# Nanobody mutants against a DUF2185 protein

The target is a DUF2185 domain-containing protein from the Bacteroidota/Chlorobiota group.

Target sequence, possibly one domain of the protein: MEFKFKDSKNTACFVCNHIFDKSKSVLYVTHDSDGYWQFLCGEDHHTEDDIKVISLLQAVQLDNTINDLYEMPLNVGAERKSITEKWEPFKMND

Starting nanobody, numbered sequentially along the chain: DVQLVESGGGLVQAGGSLRLSCAASGFAVSDHLFYWGRQAPGKGREWVSDIDTSTGITYYASSVKGRFTISRDNAKNTLYLQMNNLKPEDTALYYCVKVEELGVRRMKPVWGQGTQVTVSS

Modelled complex:
């Protein structure tokens, strides 16, 4: 499994349970100004109870298509309609 | 008021041990995603260890597995990190982290102030 991120493999990441359980693909990603990553299925119903913390390496192992975002800067997010669609970037606001 | 207060850091020689504590108030450690992280100078913030709130299963970063042990005491509302066989590479600011929901599709870490661990060779 290839790891393209320049971040440490142990970088803290948040994923929703659907990503953790592999029941859904990553469709919504943020790279917060504090340096952490969030990888979500894109649904609006997540609470803190639905979130797991994992390493960035584990996130790549769960969905290796996130490697395409390896150069995404801080305070930027990306979303897509499906795993076969292009990532559409957006700026995060405070 | 939500507060996270880390303690137990210090200067220790390589091979030594330290036990970190994170006392939480304003929420129950049993009800929330809560983990130990660290940040060394010039590096990003790293996940170190967490304990699953519902199952009690513990997880560790590969660099600390076998040397660090996470535990919690729900009655004292406290998270612990026992660090054995410390190495200079473990030198960092260690902090406990609570995750909060901040708007739609945004989870945000809430950091404690941190406790400095310095491992000399």
């Amino acid at each position: 499994m290839e790891f393209k991120f320049k971040d440490s493999k142990n970088t803290a990441c948040f994923v929703c349970n659907h990503i953790f359980d592999k029941s859904k693909s990553v469709l919504y990603v943020t790279h917060d100004s504090d340096g952490y990553w969030q990888f979500l299925c894109g649904e609006d119903h997540h609470t803190e109870d639905d979130i797991k913390v994992i390493s960035l390496l584990q996130a790549v192992q769960l969905d290796n298509t996130i490697n395409d975002l390896y150069e995404m800067p801080l305070n930027v997010g990306a979303e897509r309609k499906s795993i076969t669609e292009k990532w559409e970037p957006f700026k995060m606001n405070d | 008021d939500v507060q996270l207060v880390e303690s137990g850091g210090g200067l220790v020689q390589a091979g030594g041990s330290l036990r970190l504590s994170c006392a939480a108030s304003g929420f129950a450690v049993s009800d929330h995603l809560f983990y130990w992280g660290r940040q060394a100078p010039g590096k990003g913030r790293e996940w170190v260890s967490d304990i699953d709130t519902s199952t009690g299963i513990t997880y560790y970063a590969s660099s600390v597995k076998g040397r660090f042990t996470i535990s919690r005491d729900n009655a004292k509302n406290t998270l612990y990190l026992q660090m054995n066989n410390l190495k200079p590479e473990d030198t960092a600011l260690y902090y406990c982290v609570k995750v909060e929901e901040l708007g739609v599709r945004r989870m945000k870490p809430v950091w404690g102030q941190g406790t400095q661990v310095t491992v000399s060779s």

All structures and binding effects described here are computed predictions rather than measurements.

## 1. T53R

The binder's Thr53, in CDR2, makes no lasting contact with the target. What does T53R do?

The mutant scores above the starting design and becomes the current lead. Arg53 forms salt bridges with target Glu48 and Asp49, probably because it has the reach and charge that threonine lacks. Binder Lys98 loses its salt bridge to Glu48, while binder Leu33 gains a backbone hydrogen bond to it.

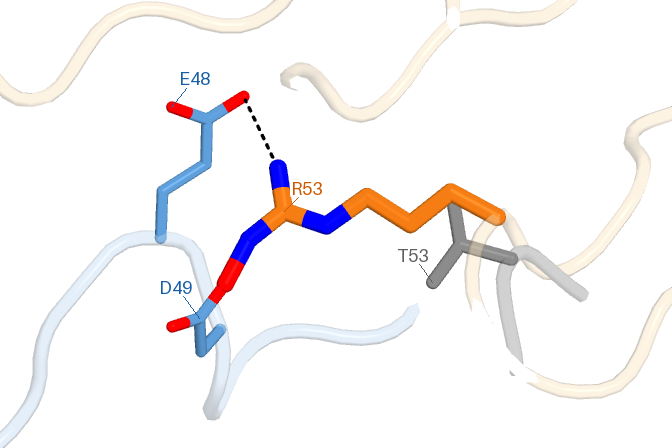
T53R, with the old side chain gray, the new one orange, and target Glu48 and Asp49 blue. These views use one predicted model apiece and draw its polar contacts as dashes; the discussion ignores those that don't recur across predictions.

## 2. S54Y/V104T

Ser54 in CDR2 has no stable partner, and Val104 in CDR3 rests against target Asp44. How does S54Y/V104T compare?

The predicted effect is positive, and both mutations are kept. Tyr54 lies against target Asp49 and hydrogen-bonds to it. Thr104 touches target Asp44 and His45 and hydrogen-bonds to the backbones of Asp44 and His46. Either set of polar contacts could explain the gain.

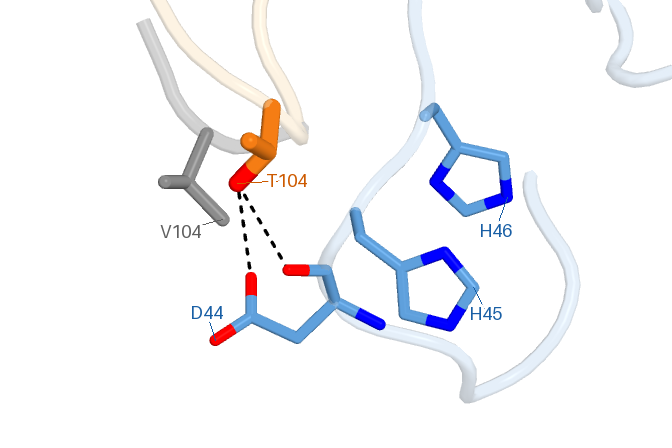
V104T beside target Asp44, His45 and His46.

## 3. Y54K

Binder Tyr54 touches target Asp49 and shares a hydrogen bond with it. What follows from Y54K?

The mutant scores about level with the current lead, so tyrosine stays. Lys54 makes a salt bridge with Asp49, apparently a fair exchange for tyrosine's contacts.

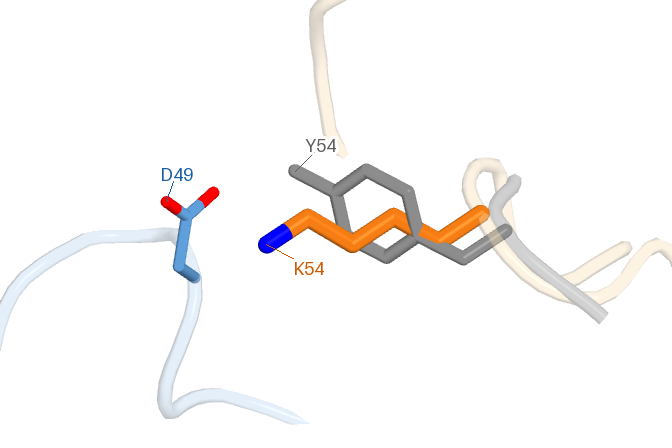
Y54K next to target Asp49.

## 4. R105L

Arg105 in CDR3 lies against target Tyr28, Leu40 and Asp44, forms salt bridges with Asp44 and Glu79, and hydrogen-bonds to Gln38 through its backbone. How does R105L fare?

The predicted effect is roughly neutral, and arginine is retained. Leu105 loses the salt bridges but keeps the Tyr28, Leu40 and Gln38 contacts and adds target Gly42. This suggests that aliphatic packing and the backbone bond matter more here than charge.

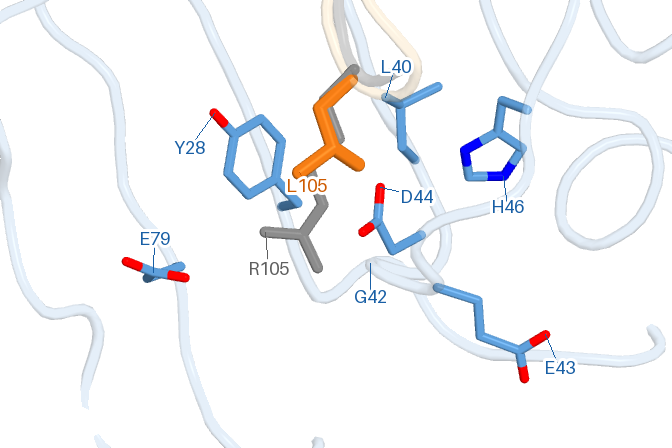
R105L among target Tyr28, Leu40, Gly42, Asp44 and Glu79.

## 5. R53Y

In the current lead, Arg53 forms a salt bridge with target Asp49. What happens with R53Y?

By the model, this mutant is less likely to bind, and it is dropped. Tyr53 hydrogen-bonds to Asp49, but a neutral hydroxyl seems a poorer partner than arginine at this position.

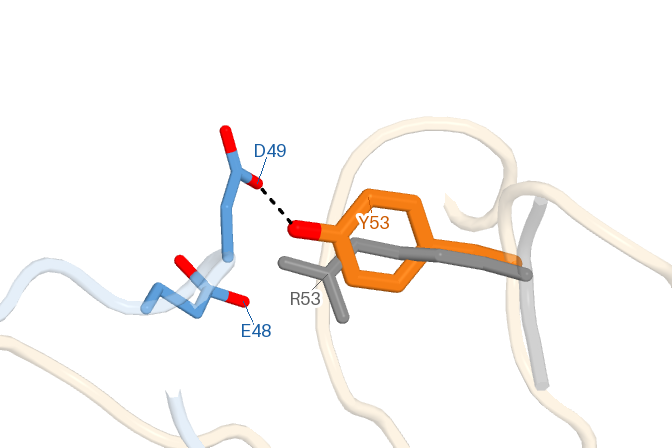
R53Y with target Glu48 and Asp49.

## 6. L33R/R105F

Leu33 in CDR1 touches target Glu48, Ile51 and Val53, and its backbone bonds to Glu48. Binder Arg105 meets target Tyr28, Gln38, Leu40, Asp44 and Glu79. Where does L33R/R105F rank?

It scores far below the current lead and is discarded. The binder cannot be placed reliably, so there are no new contacts to interpret. A charge beside Ile51 and Val53 may be costly, or a rigid ring at 105 may not fit.

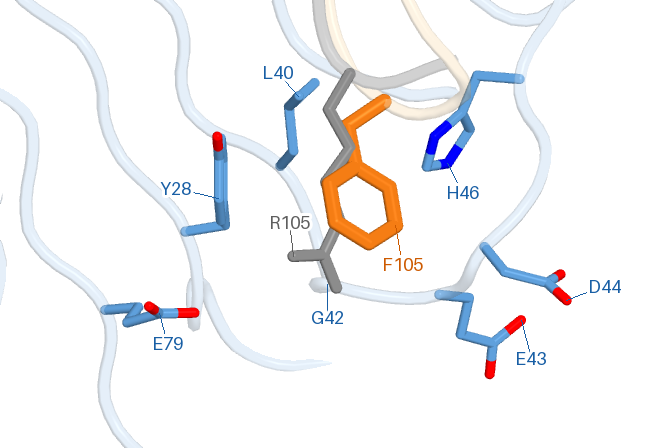
R105F with target Tyr28, Leu40, Asp44 and Glu79.

## 7. F34M/T104S

Phe34 in CDR1 has no persistent target contact. Binder Thr104 touches target Asp44 and His45 and hydrogen-bonds to Asp44 and His46. What is the effect of F34M/T104S?

The predicted effect is positive, making this the current lead. Ser104 preserves the hydrogen bonds and the His45 contact, while Met34 finds no steady partner either. The contacts do not explain the gain, and neither mutation can be credited alone.

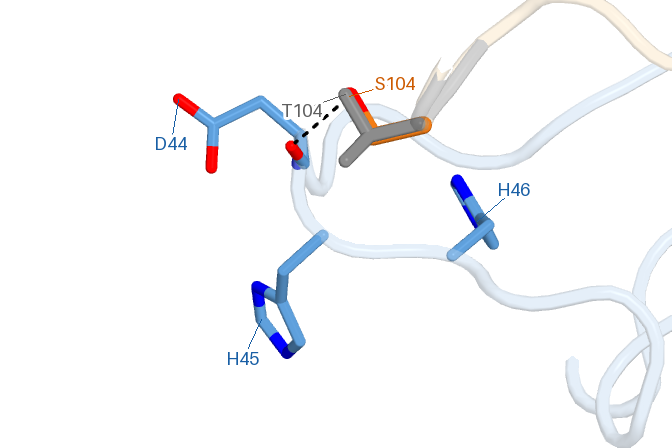
T104S alongside target Asp44, His45 and His46.

## 8. Y35W/S104K

Tyr35 in CDR1 sits against target Ala12, Phe14, Tyr36 and Val53, hydrogen-bonding to Tyr36. Binder Ser104 engages target Asp44, His45 and His46. How does Y35W/S104K do?

It scores below the current lead and is set aside. Trp35 keeps only Phe14 and Val53, and Lys104 simply leans on Asp44. Lost hydrogen bonds at either site may be responsible.

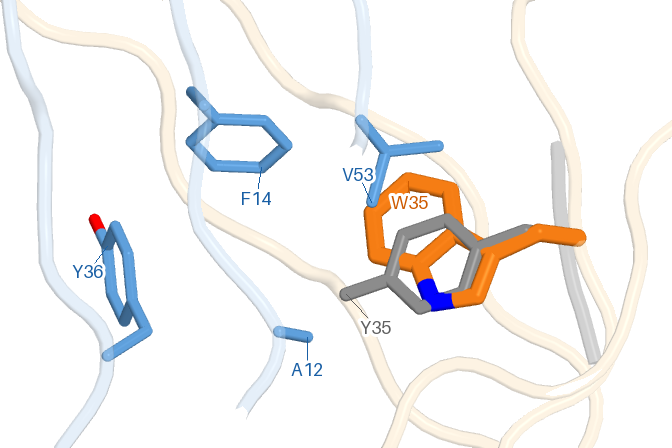
Y35W facing target Ala12, Phe14, Tyr36 and Val53.

## 9. H32R/P109I

His32 in CDR1 touches and hydrogen-bonds to target Glu48, and Pro109 in CDR3 rests on target Phe14 and Tyr36. What comes of H32R/P109I?

The predicted effect is strongly negative, so neither mutation is kept. Arg32 forms a salt bridge with Glu48 and Ile109 still touches both rings, but binder Ser104 loses its backbone bonds to target His46. Proline may help hold CDR3 in shape, although H32R could also contribute.

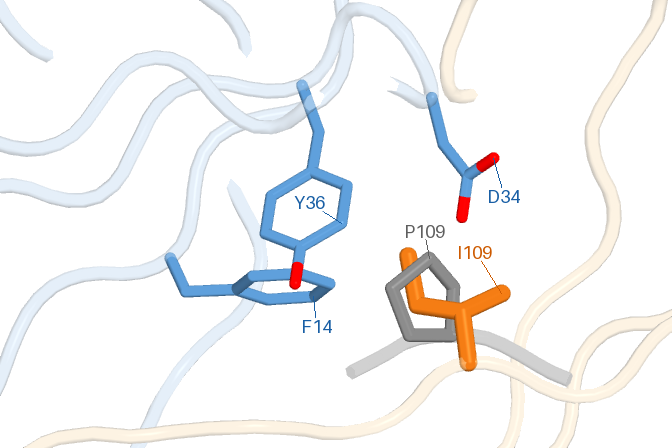
P109I near target Phe14, Asp34 and Tyr36.

## 10. A28T/K108R

Ala28 in CDR1 has no regular partner, and Lys108 in CDR3 only grazes target Asp34. How does A28T/K108R compare?

By the model, it is about as likely to bind as the current lead, which stays. Thr28 gains no lasting contact and Arg108 just brushes target Phe14 and Tyr36, so both positions appear peripheral.

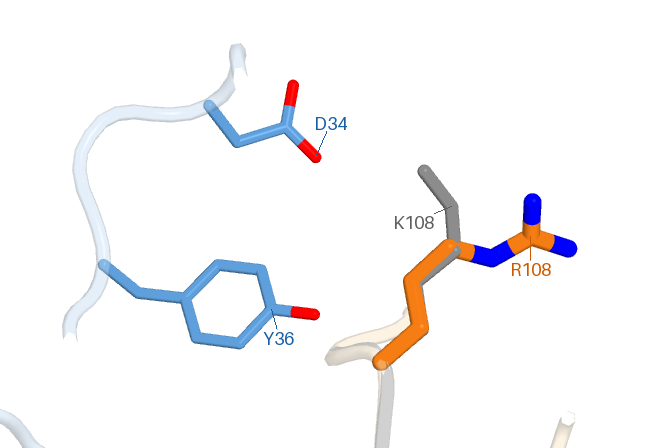
K108R with target Asp34 and Tyr36.

## 11. R105Y/P109F

Binder Arg105 now touches target Tyr28, Leu40 and Asp44, hydrogen-bonds to Gln38, Gly42 and Glu43, and pairs with Glu79. Binder Pro109 lies on target Phe14 and Tyr36. What does R105Y/P109F do?

This mutant scores far below the current lead and is dropped. No dependable bound arrangement emerges. Both mutants with a ring at 105 fare badly whereas leucine is tolerated, hinting at a shape constraint, but each carries a second mutation.

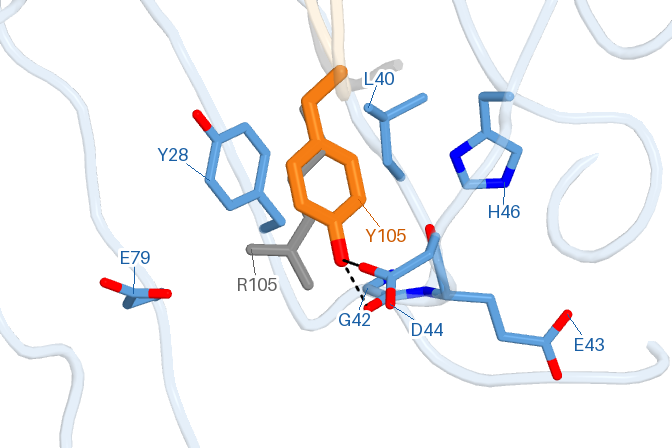
R105Y with target Tyr28, Leu40, Gly42, Glu43, Asp44 and Glu79.

## 12. S104R/R106S

Binder Ser104 hydrogen-bonds to target Asp44 and His46. Arg106, also in CDR3, forms a salt bridge with target Asp32, touches Met92 and bonds to the Asn93 backbone. How does S104R/R106S fare?

The model makes it far less likely to bind, and it is not kept. Arg104 gains a salt bridge with Asp44 but loses the backbone hydrogen bonds, while Ser106 only skims target Gln38. One new charge pair apparently cannot replace both sets of contacts.

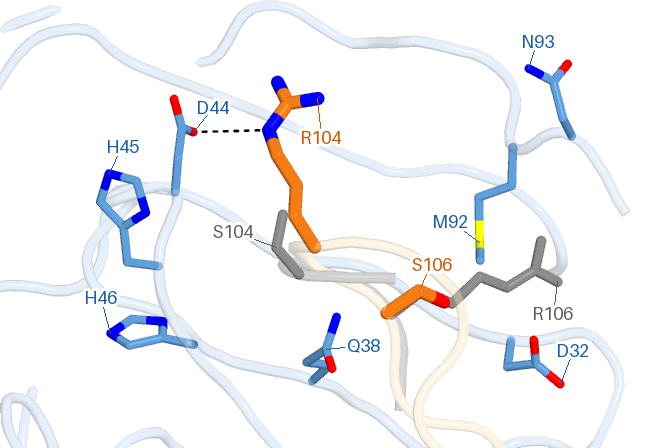
S104R/R106S amid target Asp32, Gln38, Asp44, His46, Met92 and Asn93.

## 13. H32N/S104T

Binder His32 hydrogen-bonds to target Glu48, and binder Ser104 runs along target Asp44, His45 and His46. What follows from H32N/S104T?

The predicted effect is negative, leaving the current lead in place. Both new residues make only glancing contacts, and binder Leu33 loses hold of Glu48. Since Thr104 bonds well in mutant 2, Asn32 may be loosening this region, though its effect is not isolated.

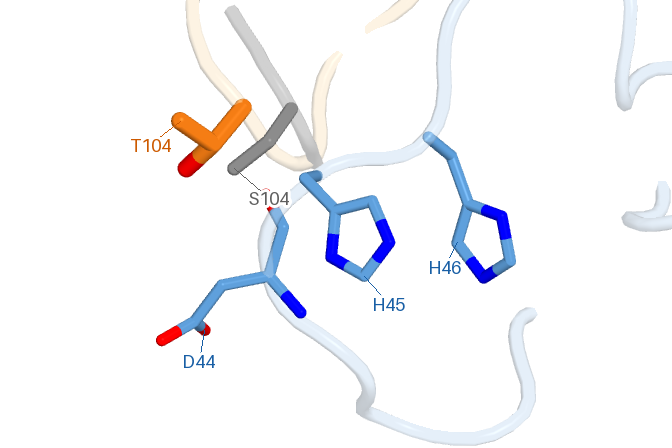
S104T beside target Asp44, His45 and His46.

## 14. R53N/Y54L

Binder Arg53 and Tyr54 both engage target Asp49, through a salt bridge and a hydrogen bond respectively. Where does R53N/Y54L rank?

It scores below the current lead and is discarded. Asn53 scarcely reaches Asp49, and Leu54 touches it without a hydrogen bond. Depriving that carboxylate of two polar partners is the likely cost.

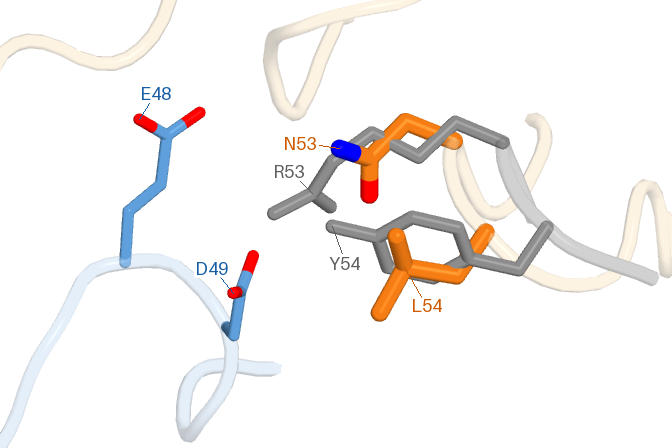
R53N/Y54L opposite target Glu48 and Asp49.

## 15. V99F/P109E

Val99 in CDR3 touches target Phe14, and binder Pro109 touches target Phe14 and Tyr36. What happens with V99F/P109E?

A large negative effect is predicted, and the current lead stands. Phe99 adds contacts with target Glu48 and Ile51. Glu109 still meets both rings but brings a negative charge near target Asp34, and binder Ser104 again loses its bonds to target His46. Repulsion, a reshaped loop or crowding by Phe99 could each contribute.

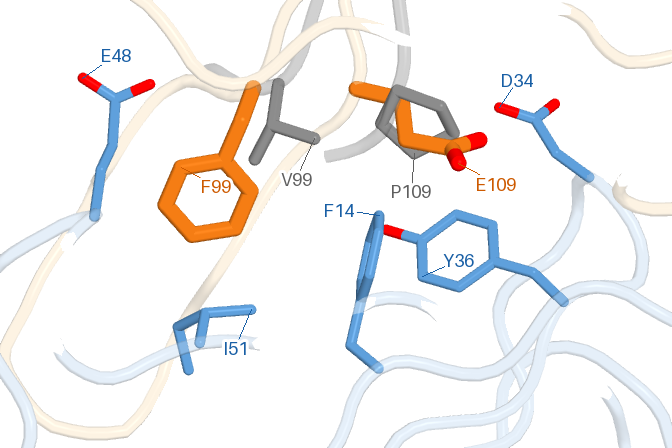
V99F/P109E among target Phe14, Asp34, Tyr36, Glu48 and Ile51.

## 16. R53Y

Binder Arg53 still pairs with target Asp49. What does R53Y do now that the binder carries Met34 and Ser104?

Once more it scores below the current lead, and arginine stays. Tyr53 replaces the salt bridge with a hydrogen bond, and Ser104 loses a backbone bond to target His46. The repeated result supports a preference for positive charge at 53.

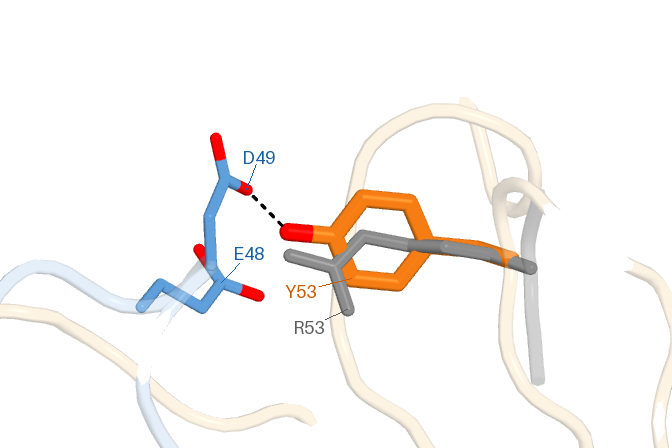
R53Y near target Glu48 and Asp49.

## What the predictions favor

The best design is mutant 7, which carries F34M/T53R/S54Y/V104S relative to the start. It scores far above the starting design, and its interface is predicted with moderate confidence.

Final sequence: DVQLVESGGGLVQAGGSLRLSCAASGFAVSDHLMYWGRQAPGKGREWVSDIDRYTGITYYASSVKGRFTISRDNAKNTLYLQMNNLKPEDTALYYCVKVEELGSRRMKPVWGQGTQVTVSS

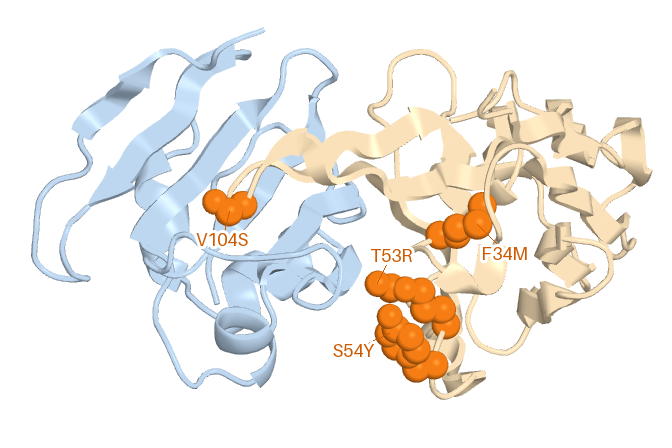
The final complex, with the target pale blue, the binder pale orange and the side chains that differ from the start as orange spheres.

At the target's acidic Glu48 and Asp49, the predictions favor a binder with Arg53, the only individually isolated gain, and a long hydrogen-bond donor such as tyrosine or lysine at 54. They also favor keeping His32.

Over the target's nonpolar Ala12, Phe14, Tyr36, Ile51 and Val53, the best binder retains Leu33, Tyr35, Val99 and Pro109. Its Met107 and framework Arg45, Glu46, Trp47 and Trp111 also carry the modelled interface, though none is varied.

In CDR3, the predictions favor a small hydroxyl residue at 104 to bond with the target backbone, arginine or leucine at 105 against target Tyr28 and Leu40, and Arg106 facing target Asp32.

They argue against tyrosine at binder position 53. Less certainly, because these mutations come in pairs, they also disfavor charge at 33, larger rings or added bulk at 35 and 99, long basic residues at 104, aromatics at 105 and replacing Pro109. Even on this acidic surface, an added salt bridge does not appear to compensate for lost backbone hydrogen bonds.